Antibody Fv design against a Streptomyces STAS domain-containing protein

Target sequence: MDATSRTDSVPVKVDPDTSTVWLYGQATGARKALVTQHLAALLSEGRDDITVDLTGATGLSNALLDVFAAIACLMEPPRRLIVHAPASLGIAQRLSARLPKPDSPSLALRLTVLER

Starting Fv: VH: QVQLVQSGGEVKKPGASVKVSCKASGYSFTYYIISWVRQAPGQGLEWMGWIFDSIDLTNYEQKFQGRVTMTTDTSTGTAYMELRSLTSDDTAVYYCARHDLADSKGYGYIPLDVWGQGTTVTVSS VL: DIQLTQSPDSLAVSLGERATINCKSSQSLSPENPGYFRFAWYQQKPGQPPKLLIYWASTRYSGVPDRFSGSGSGTDFTLTISSLQAEDVAVYYCQQGDVRSYTFGGGTKVDIK

Here is the predicted structure of the unmutated complex.
Amino acid sequence: MDATSRTDSVPVKVDPDTSTVWLYGQATGARKALVTQHLAALLSEGRDDITVDLTGATGLSNALLDVFAAIACLMEPPRRLIVHAPASLGIAQRLSARLPKPDSPSLALRLTVLER
Amino acid sequence: QVQLVQSGGEVKKPGASVKVSCKASGYSFTYYIISWVRQAPGQGLEWMGWIFDSIDLTNYEQKFQGRVTMTTDTSTGTAYMELRSLTSDDTAVYYCARHDLADSKGYGYIPLDVWGQGTTVTVSS
Amino acid sequence: DIQLTQSPDSLAVSLGERATINCKSSQSLSPENPGYFRFAWYQQKPGQPPKLLIYWASTRYSGVPDRFSGSGSGTDFTLTISSLQAEDVAVYYCQQGDVRSYTFGGGTKVDIK
């Protein structure tokens, strides 16, 4: 594989006290299992909103977007998954396009995307 | 129109493994959970665990942890449940069933709304 | 962790009469959103898979006849068949839980007297 295809050189950071997961750099699907494991643990161990912080990410695979949508589907309102992302990643539009029922108000109660 | 079609019945010896398939048709596999539920002859329903196929997240009932593996093949819309180290106590009808996690009002879920036809597993010498 | 106890284990009811099935939870099932209890009832006829009848404690699933109704809150839940028909002979199961964990009651067999 050529040098332009670098993947997963930056680990996933987790803080259970703030229910936050950070992804840095080019976040590929190779991180899917680890990210799922951390989010599922936060989901089962606490009752607070869960934050995914992508402000240090330069890219994000669709496989990881699917993890965020799936975890949000497991949450009971008013508990939410909150995704902080650079606007350059297009997260809000990409997530909207991948949801099983794009006009469903149920997921809007469980998933918030904050872009800057 | 949504259907879950399971593989045929099996006869196994103690100590063997069984792998049951459950194929979804008429609907996308994404954002659904497949539960596996078994029923021994003359007994009630026993939940074994579930798999969230899009993210390969599993949750097994404690009794089955270490003996059960649930997997999916999203390209074919098929879920699998493998139970290892079988004993005669594992003789049962095994059902797959799904939840729709997205409901019309956003406050809950529709529990096990679609069920497969069941797969009879008989464990005998 | 949560146990569901159904009563009675079996009952026989004359055609056209009311059948009442009770399910008691070992812990209160108060939902975060009122009216959306994670509680359901299933019907199972011989040789068939279970079929969903009632969810959210009192909401009939699509295609379920009006004679089936669910009620209750907290720890005490009831399935009522207001006028038993021949096709209602089955075993009925209550169920609680979210997608992380499920508990079924032991079942109640309903027969015609």

The site comprised helical target residues, including Lys32, Asp66, Ala70, Cys73, Leu74 and Arg110, and loops around Glu76 and Pro100. Binder residues carry H: (heavy) or L: (light), numbered sequentially along each chain, and target residues have no prefix. At the start, H:Phe52, H:Ile55 and H:Leu57 covered a largely nonpolar helical surface, H:Tyr31 hydrogen-bonded to Asp66, and L:Arg38 formed a salt bridge with Glu76.

All structures and effects here came from prediction, not measurement. Each trial was built on and compared with the reference, the best design up to that point.

The first trial, H:Y27Q + H:D56Y, was predicted to bind worse than the starting design. Position 27 made no lasting contact in either form. In CDR-H2, H:Asp56 had grazed Lys32, whereas tyrosine found no partner and the binder moved. Losing a negative charge near the lysine may have contributed.

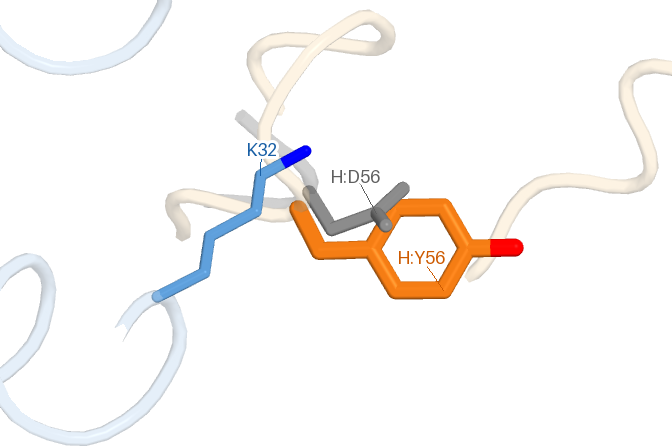
H:D56Y beside Lys32, with the old side chain gray, the new one orange and target residues blue. Only one of the repeated predictions is pictured each time, with dashes for its possible hydrogen bonds; some don't hold up in repeat predictions, and the text doesn't count them.

The predicted binding outcome for H:I110Y was a gain. This CDR-H3 isoleucine had made no steady contact. Tyrosine lay against Cys73 and hydrogen-bonded to its backbone and to Arg110, while H:Gly106 gained a backbone bond to Arg110. A long ring with a polar tip apparently reached partners that isoleucine could not. This became the reference.

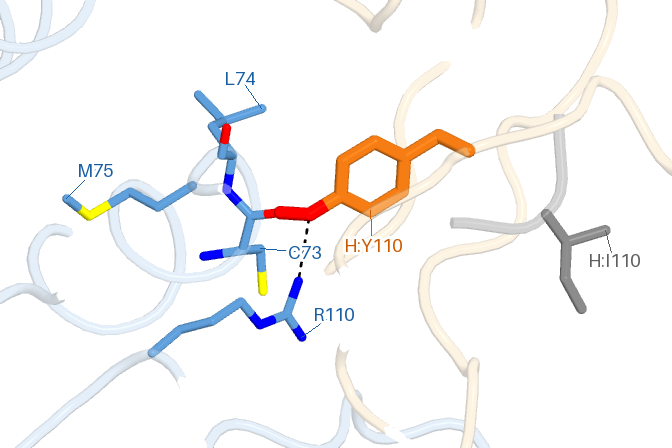
H:I110Y with Cys73, Leu74, Met75 and Arg110, the old binder laid onto the new pose.

H:F52N + H:G106N + H:Y110W likely meant much worse binding. The model could not place this variant reliably, so its contacts were unknown. The changes removed the phenyl ring covering Ala70, Cys73 and Leu74, the flexible glycine beside Arg110, and the tyrosine hydroxyl. Any of these could have mattered.

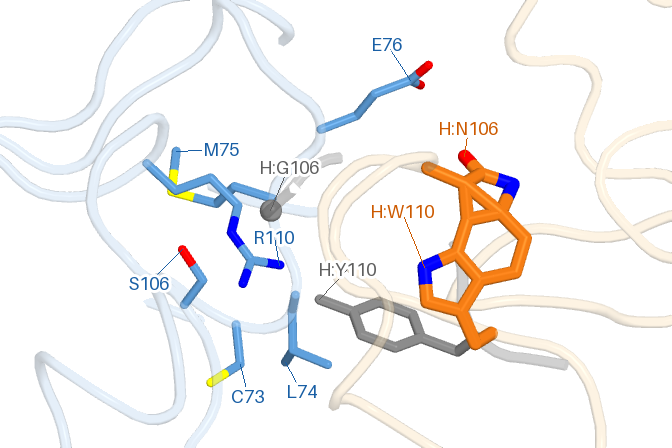
H:G106N + H:Y110W near Cys73, Leu74, Ser106 and Arg110, laid onto the earlier design's pose.

After H:Y110V + L:R38S, the modelled interface was far less stable. Valine lost the tyrosine's contacts with Cys73 and Arg110. In CDR-L1, serine offered Glu76 a backbone hydrogen bond in place of the salt bridge, and the binder repositioned. Both side chains were probably too short for these jobs, and serine also lacked the charge.

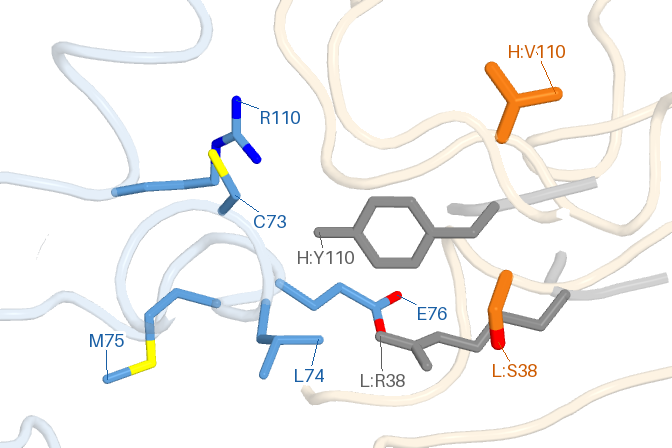
H:Y110V + L:R38S with Cys73, Leu74, Glu76 and Arg110.

H:D103Q + H:S104N + H:G106D was predicted to impair binding. CDR-H3 positions 103 and 104 traded glancing contact with Ser106 for equally faint contact with Lys101. H:Asp106 rested against Ser106 without the glycine's bond to Arg110. H:Tyr107 gained contacts as the binder shifted, but H:Tyr110 lost its bond to Arg110, which may have outweighed them.

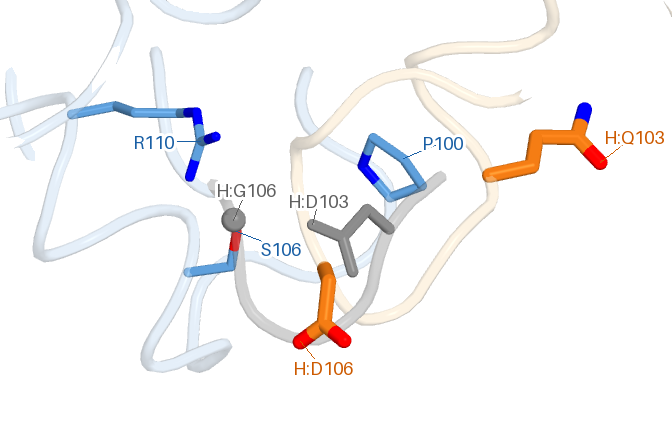
H:G106D + H:D103Q with Pro100, Ser106 and Arg110.

H:S104Y + H:Y110R was computed to destabilize binding. Tyrosine at 104 only brushed Ser106, as serine had. Arginine at 110 kept none of the contacts with Cys73 or Arg110, and the binding geometry changed. A positive charge was plausibly a poor match so near the target's own arginine.

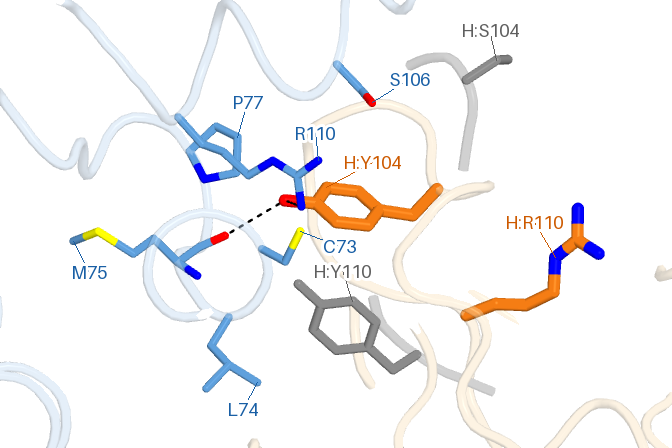
H:Y110R + H:S104Y with Cys73, Leu74, Ser106 and Arg110.

Against the reference, H:D56V was predicted to be much worse. In that reference H:Asp56 formed a salt bridge with Lys32, which valine could not replace. L:Glu32 and L:Asn33 also lost contacts with Glu76 and Pro77. Together with the earlier tyrosine substitution, this suggested that the negative charge mattered.

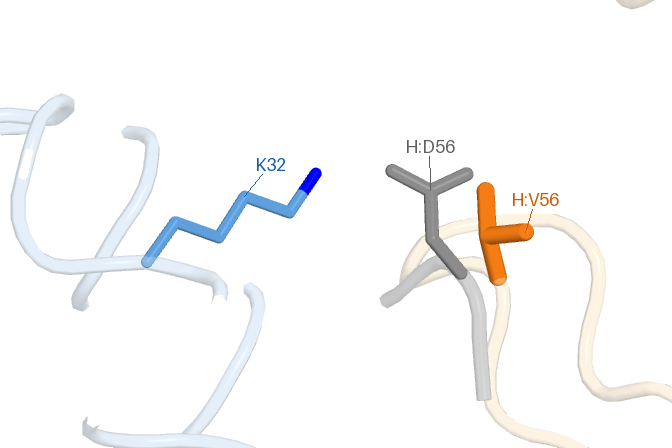
H:D56V beside Lys32.

For H:Y31W + H:S104D, the computed outcome was a gain in binding. In CDR-H1, tyrosine had bonded to Asp66 and touched Ala69, Leu99 and Pro105. Tryptophan gave up that bond and settled over Ala69, Ala70 and Pro100, a nonpolar patch suited to its broad ring. Aspartate at 104 replaced serine's faint contact with a salt bridge to Arg110. Either could have helped, and both were carried forward.

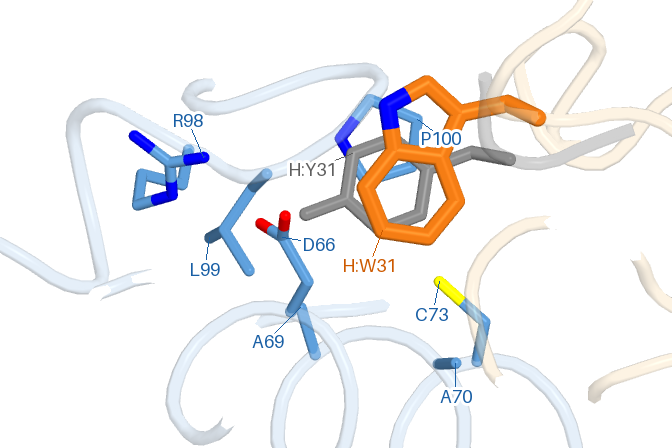
H:Y31W with Asp66, Ala69, Ala70, Leu99 and Pro100.

The prediction for H:G108E + L:P31V + L:R38D was much worse binding. No dependable arrangement of the complex emerged. H:Gly108 had sat close to Cys73, Leu74, Met75 and Arg110, possibly leaving little room for glutamate, and L:Pro31 had skimmed Glu76. Aspartate at L:38 replaced the partner of Glu76 with a like charge, a plausible source of repulsion.

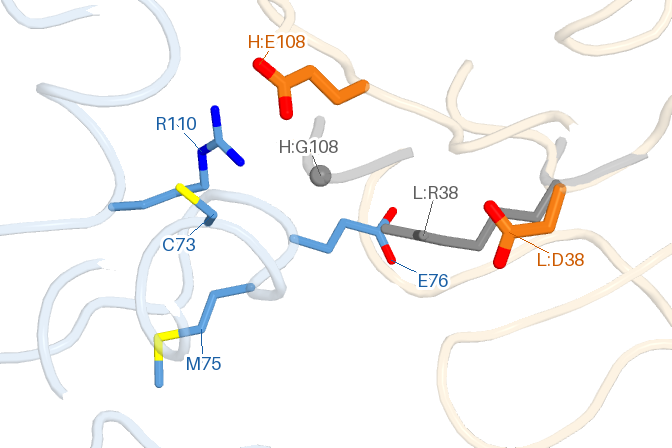
H:G108E + L:R38D near Cys73, Met75, Glu76 and Arg110, laid onto the earlier design's pose.

With L:P31Y, the predicted interface was less stable. Proline's light touch on Glu76 disappeared, and tyrosine made no lasting contact. Neighboring L:Glu32 and L:Asn33 lost backbone bonds to Glu76, so the rigid proline may have been shaping this version of CDR-L1.

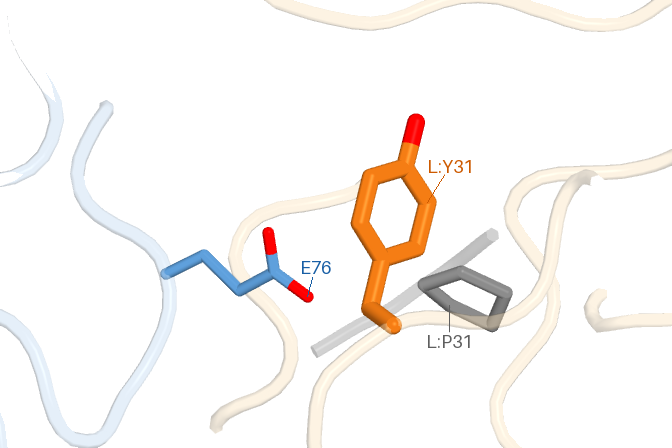
L:P31Y beside Glu76.

H:Y109R was predicted to impair binding severely. Neither residue made steady contact with the target, yet the binder shifted, H:Asp104 lost its salt bridge and H:Tyr110 came away from Cys73. The effect seemed indirect, perhaps because the tyrosine supported the shape of CDR-H3.

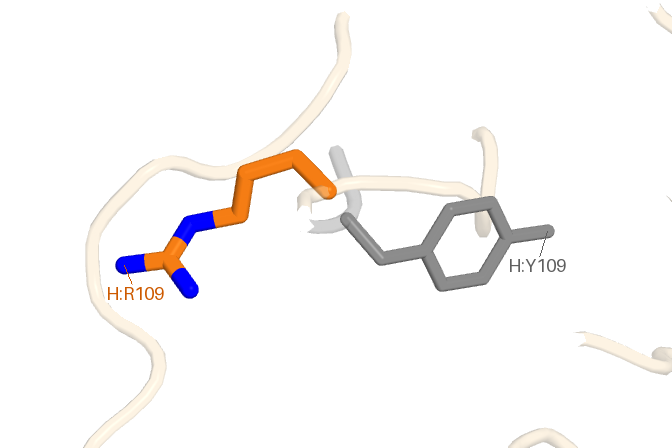
H:Y109R, with no target residue close enough to be drawn.

H:S54R + L:P31Y + L:N33F was modelled as stabilizing for binding. In CDR-H2, arginine kept serine's backbone bond to Lys32 and added a salt bridge to Asp66, despite lying near the positive Arg98. Phenylalanine gave up L:Asn33's bonds to Glu76 and Pro77, and only brushed Pro77 and Leu109. L:Tyr31 now leaned against Glu76 and bonded to the Pro77 backbone, much as asparagine had. Since L:P31Y alone had fared worse, its role seemed to depend on the accompanying changes. All three entered the reference.

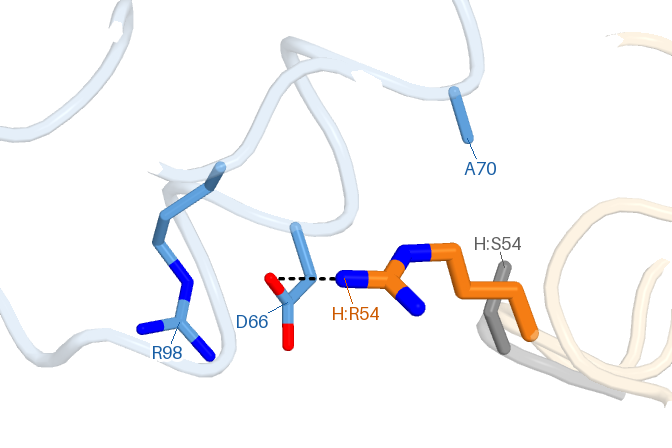
H:S54R with Asp66, Ala70 and Arg98.

The reversion H:W31Y was predicted to bind worse than the reference. Tryptophan had by now spread across Ala69, Ala70, Cys73, Leu99 and Pro100. Tyrosine kept only Pro100 and added a bond to the Arg98 backbone. This single change suggested that broad nonpolar coverage was worth more here than a hydrogen bond.

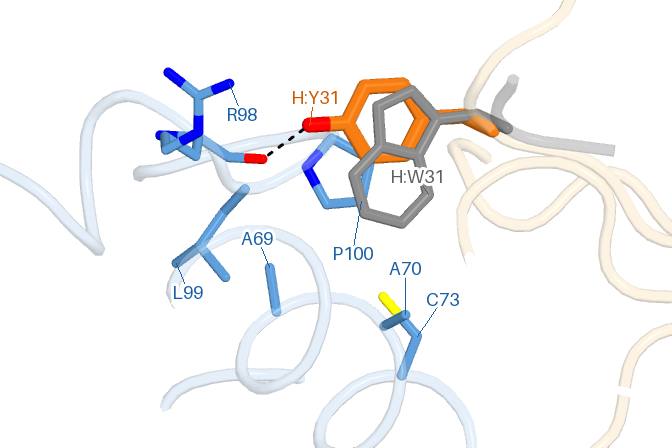
H:W31Y with Ala69, Ala70, Cys73, Arg98, Leu99 and Pro100.

The expected binding outcome for H:F52M was a wash. Methionine covered Ala70 and Leu74 as phenylalanine had, suggesting that this spot needed hydrophobic bulk more than an aromatic ring. The reference kept phenylalanine.

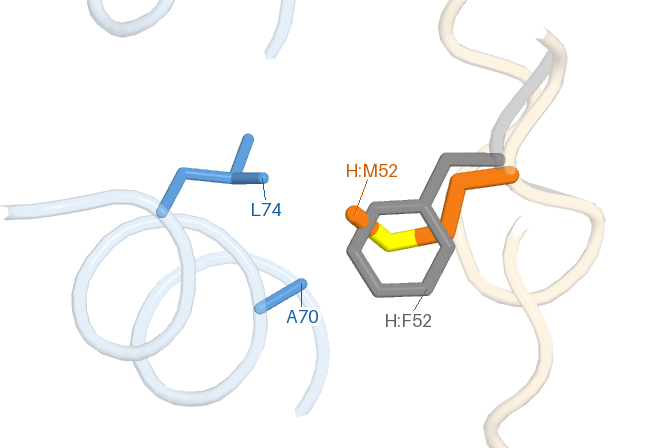
H:F52M with Ala70 and Leu74.

H:D104E + H:G108S pointed to weaker predicted binding. Aspartate had bonded to Ser106 and paired with Arg110, whereas glutamate merely skimmed Pro105. Serine at 108 stayed at the edge of Arg110, much like glycine. The longer acid may have fitted poorly, although serine could also have altered the loop.

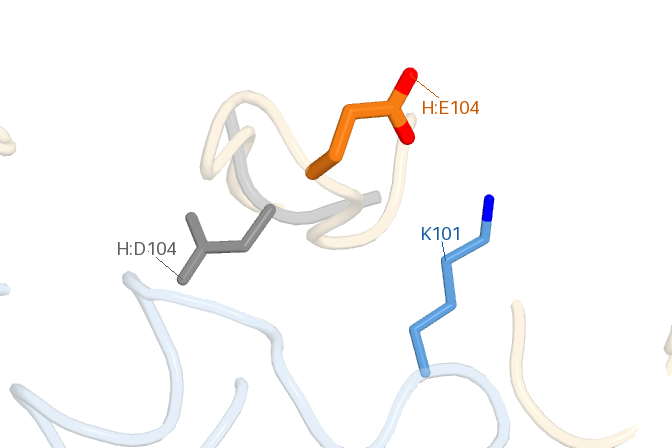
H:D104E near Lys101, the old binder laid onto the new pose.

After L:R100K, the modelled interface was about as stable as before. In CDR-L3, arginine had bonded to the Gly46 backbone and lain against Arg47, near the positive charges of both Arg47 and Arg79. Lysine instead touched Ser44 and bonded to its backbone, apparently an even exchange. Arginine was retained.

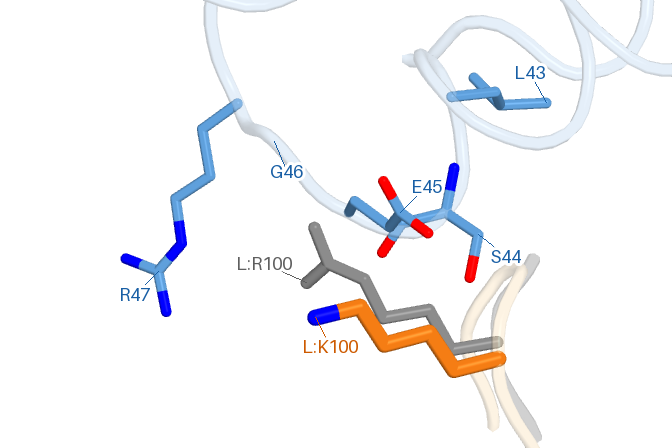
L:R100K with Leu43, Ser44, Glu45, Gly46 and Arg47.

The best design overall carried H:Y31W + H:S54R + H:S104D + H:I110Y + L:P31Y + L:N33F and was predicted to bind far better than the start.

Final Fv: VH: QVQLVQSGGEVKKPGASVKVSCKASGYSFTWYIISWVRQAPGQGLEWMGWIFDRIDLTNYEQKFQGRVTMTTDTSTGTAYMELRSLTSDDTAVYYCARHDLADDKGYGYYPLDVWGQGTTVTVSS VL: DIQLTQSPDSLAVSLGERATINCKSSQSLSYEFPGYFRFAWYQQKPGQPPKLLIYWASTRYSGVPDRFSGSGSGTDFTLTISSLQAEDVAVYYCQQGDVRSYTFGGGTKVDIK

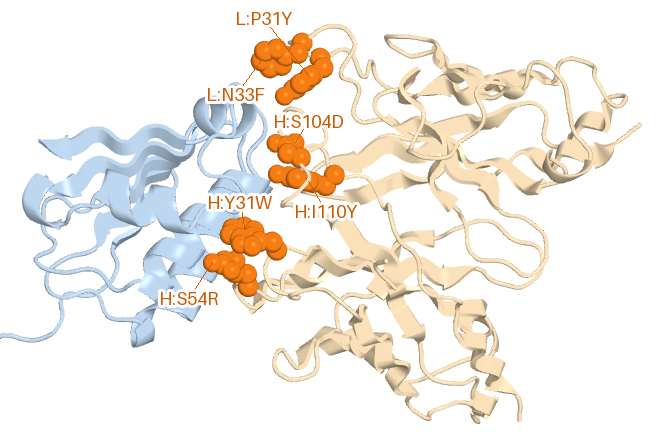
The whole final complex, target pale blue and binder pale orange, with side chains that differ from the start as orange spheres.

The predictions favored hydrophobic coverage of the target's helical face: tryptophan at H:31 over Ala69, Ala70 and Pro100, and phenylalanine or methionine at H:52 over Ala70 and Leu74. H:Ile55, H:Leu57 and L:Val99 extended that cover but were never varied. Tyrosine at H:110 was favored for linking the Cys73 backbone and Arg110, with the best evidence coming from its direct comparison with isoleucine.

Around this patch, the predictions favored complementary charges: H:Asp104 for Arg110, H:Arg54 for Asp66 and L:Arg38 for Glu76, though each was changed only in combination. H:Asp56 was also preferred, even though its bridge to Lys32 was not among the final contacts. L:100 accepted arginine or lysine.

The predictions argued against removing the acid at H:56, putting arginine at H:109 and introducing L:Tyr31 on its own. Variants that replaced H:Tyr110, L:Arg38 or the CDR-H3 glycines at 106 and 108 also fared worse, always with other changes present.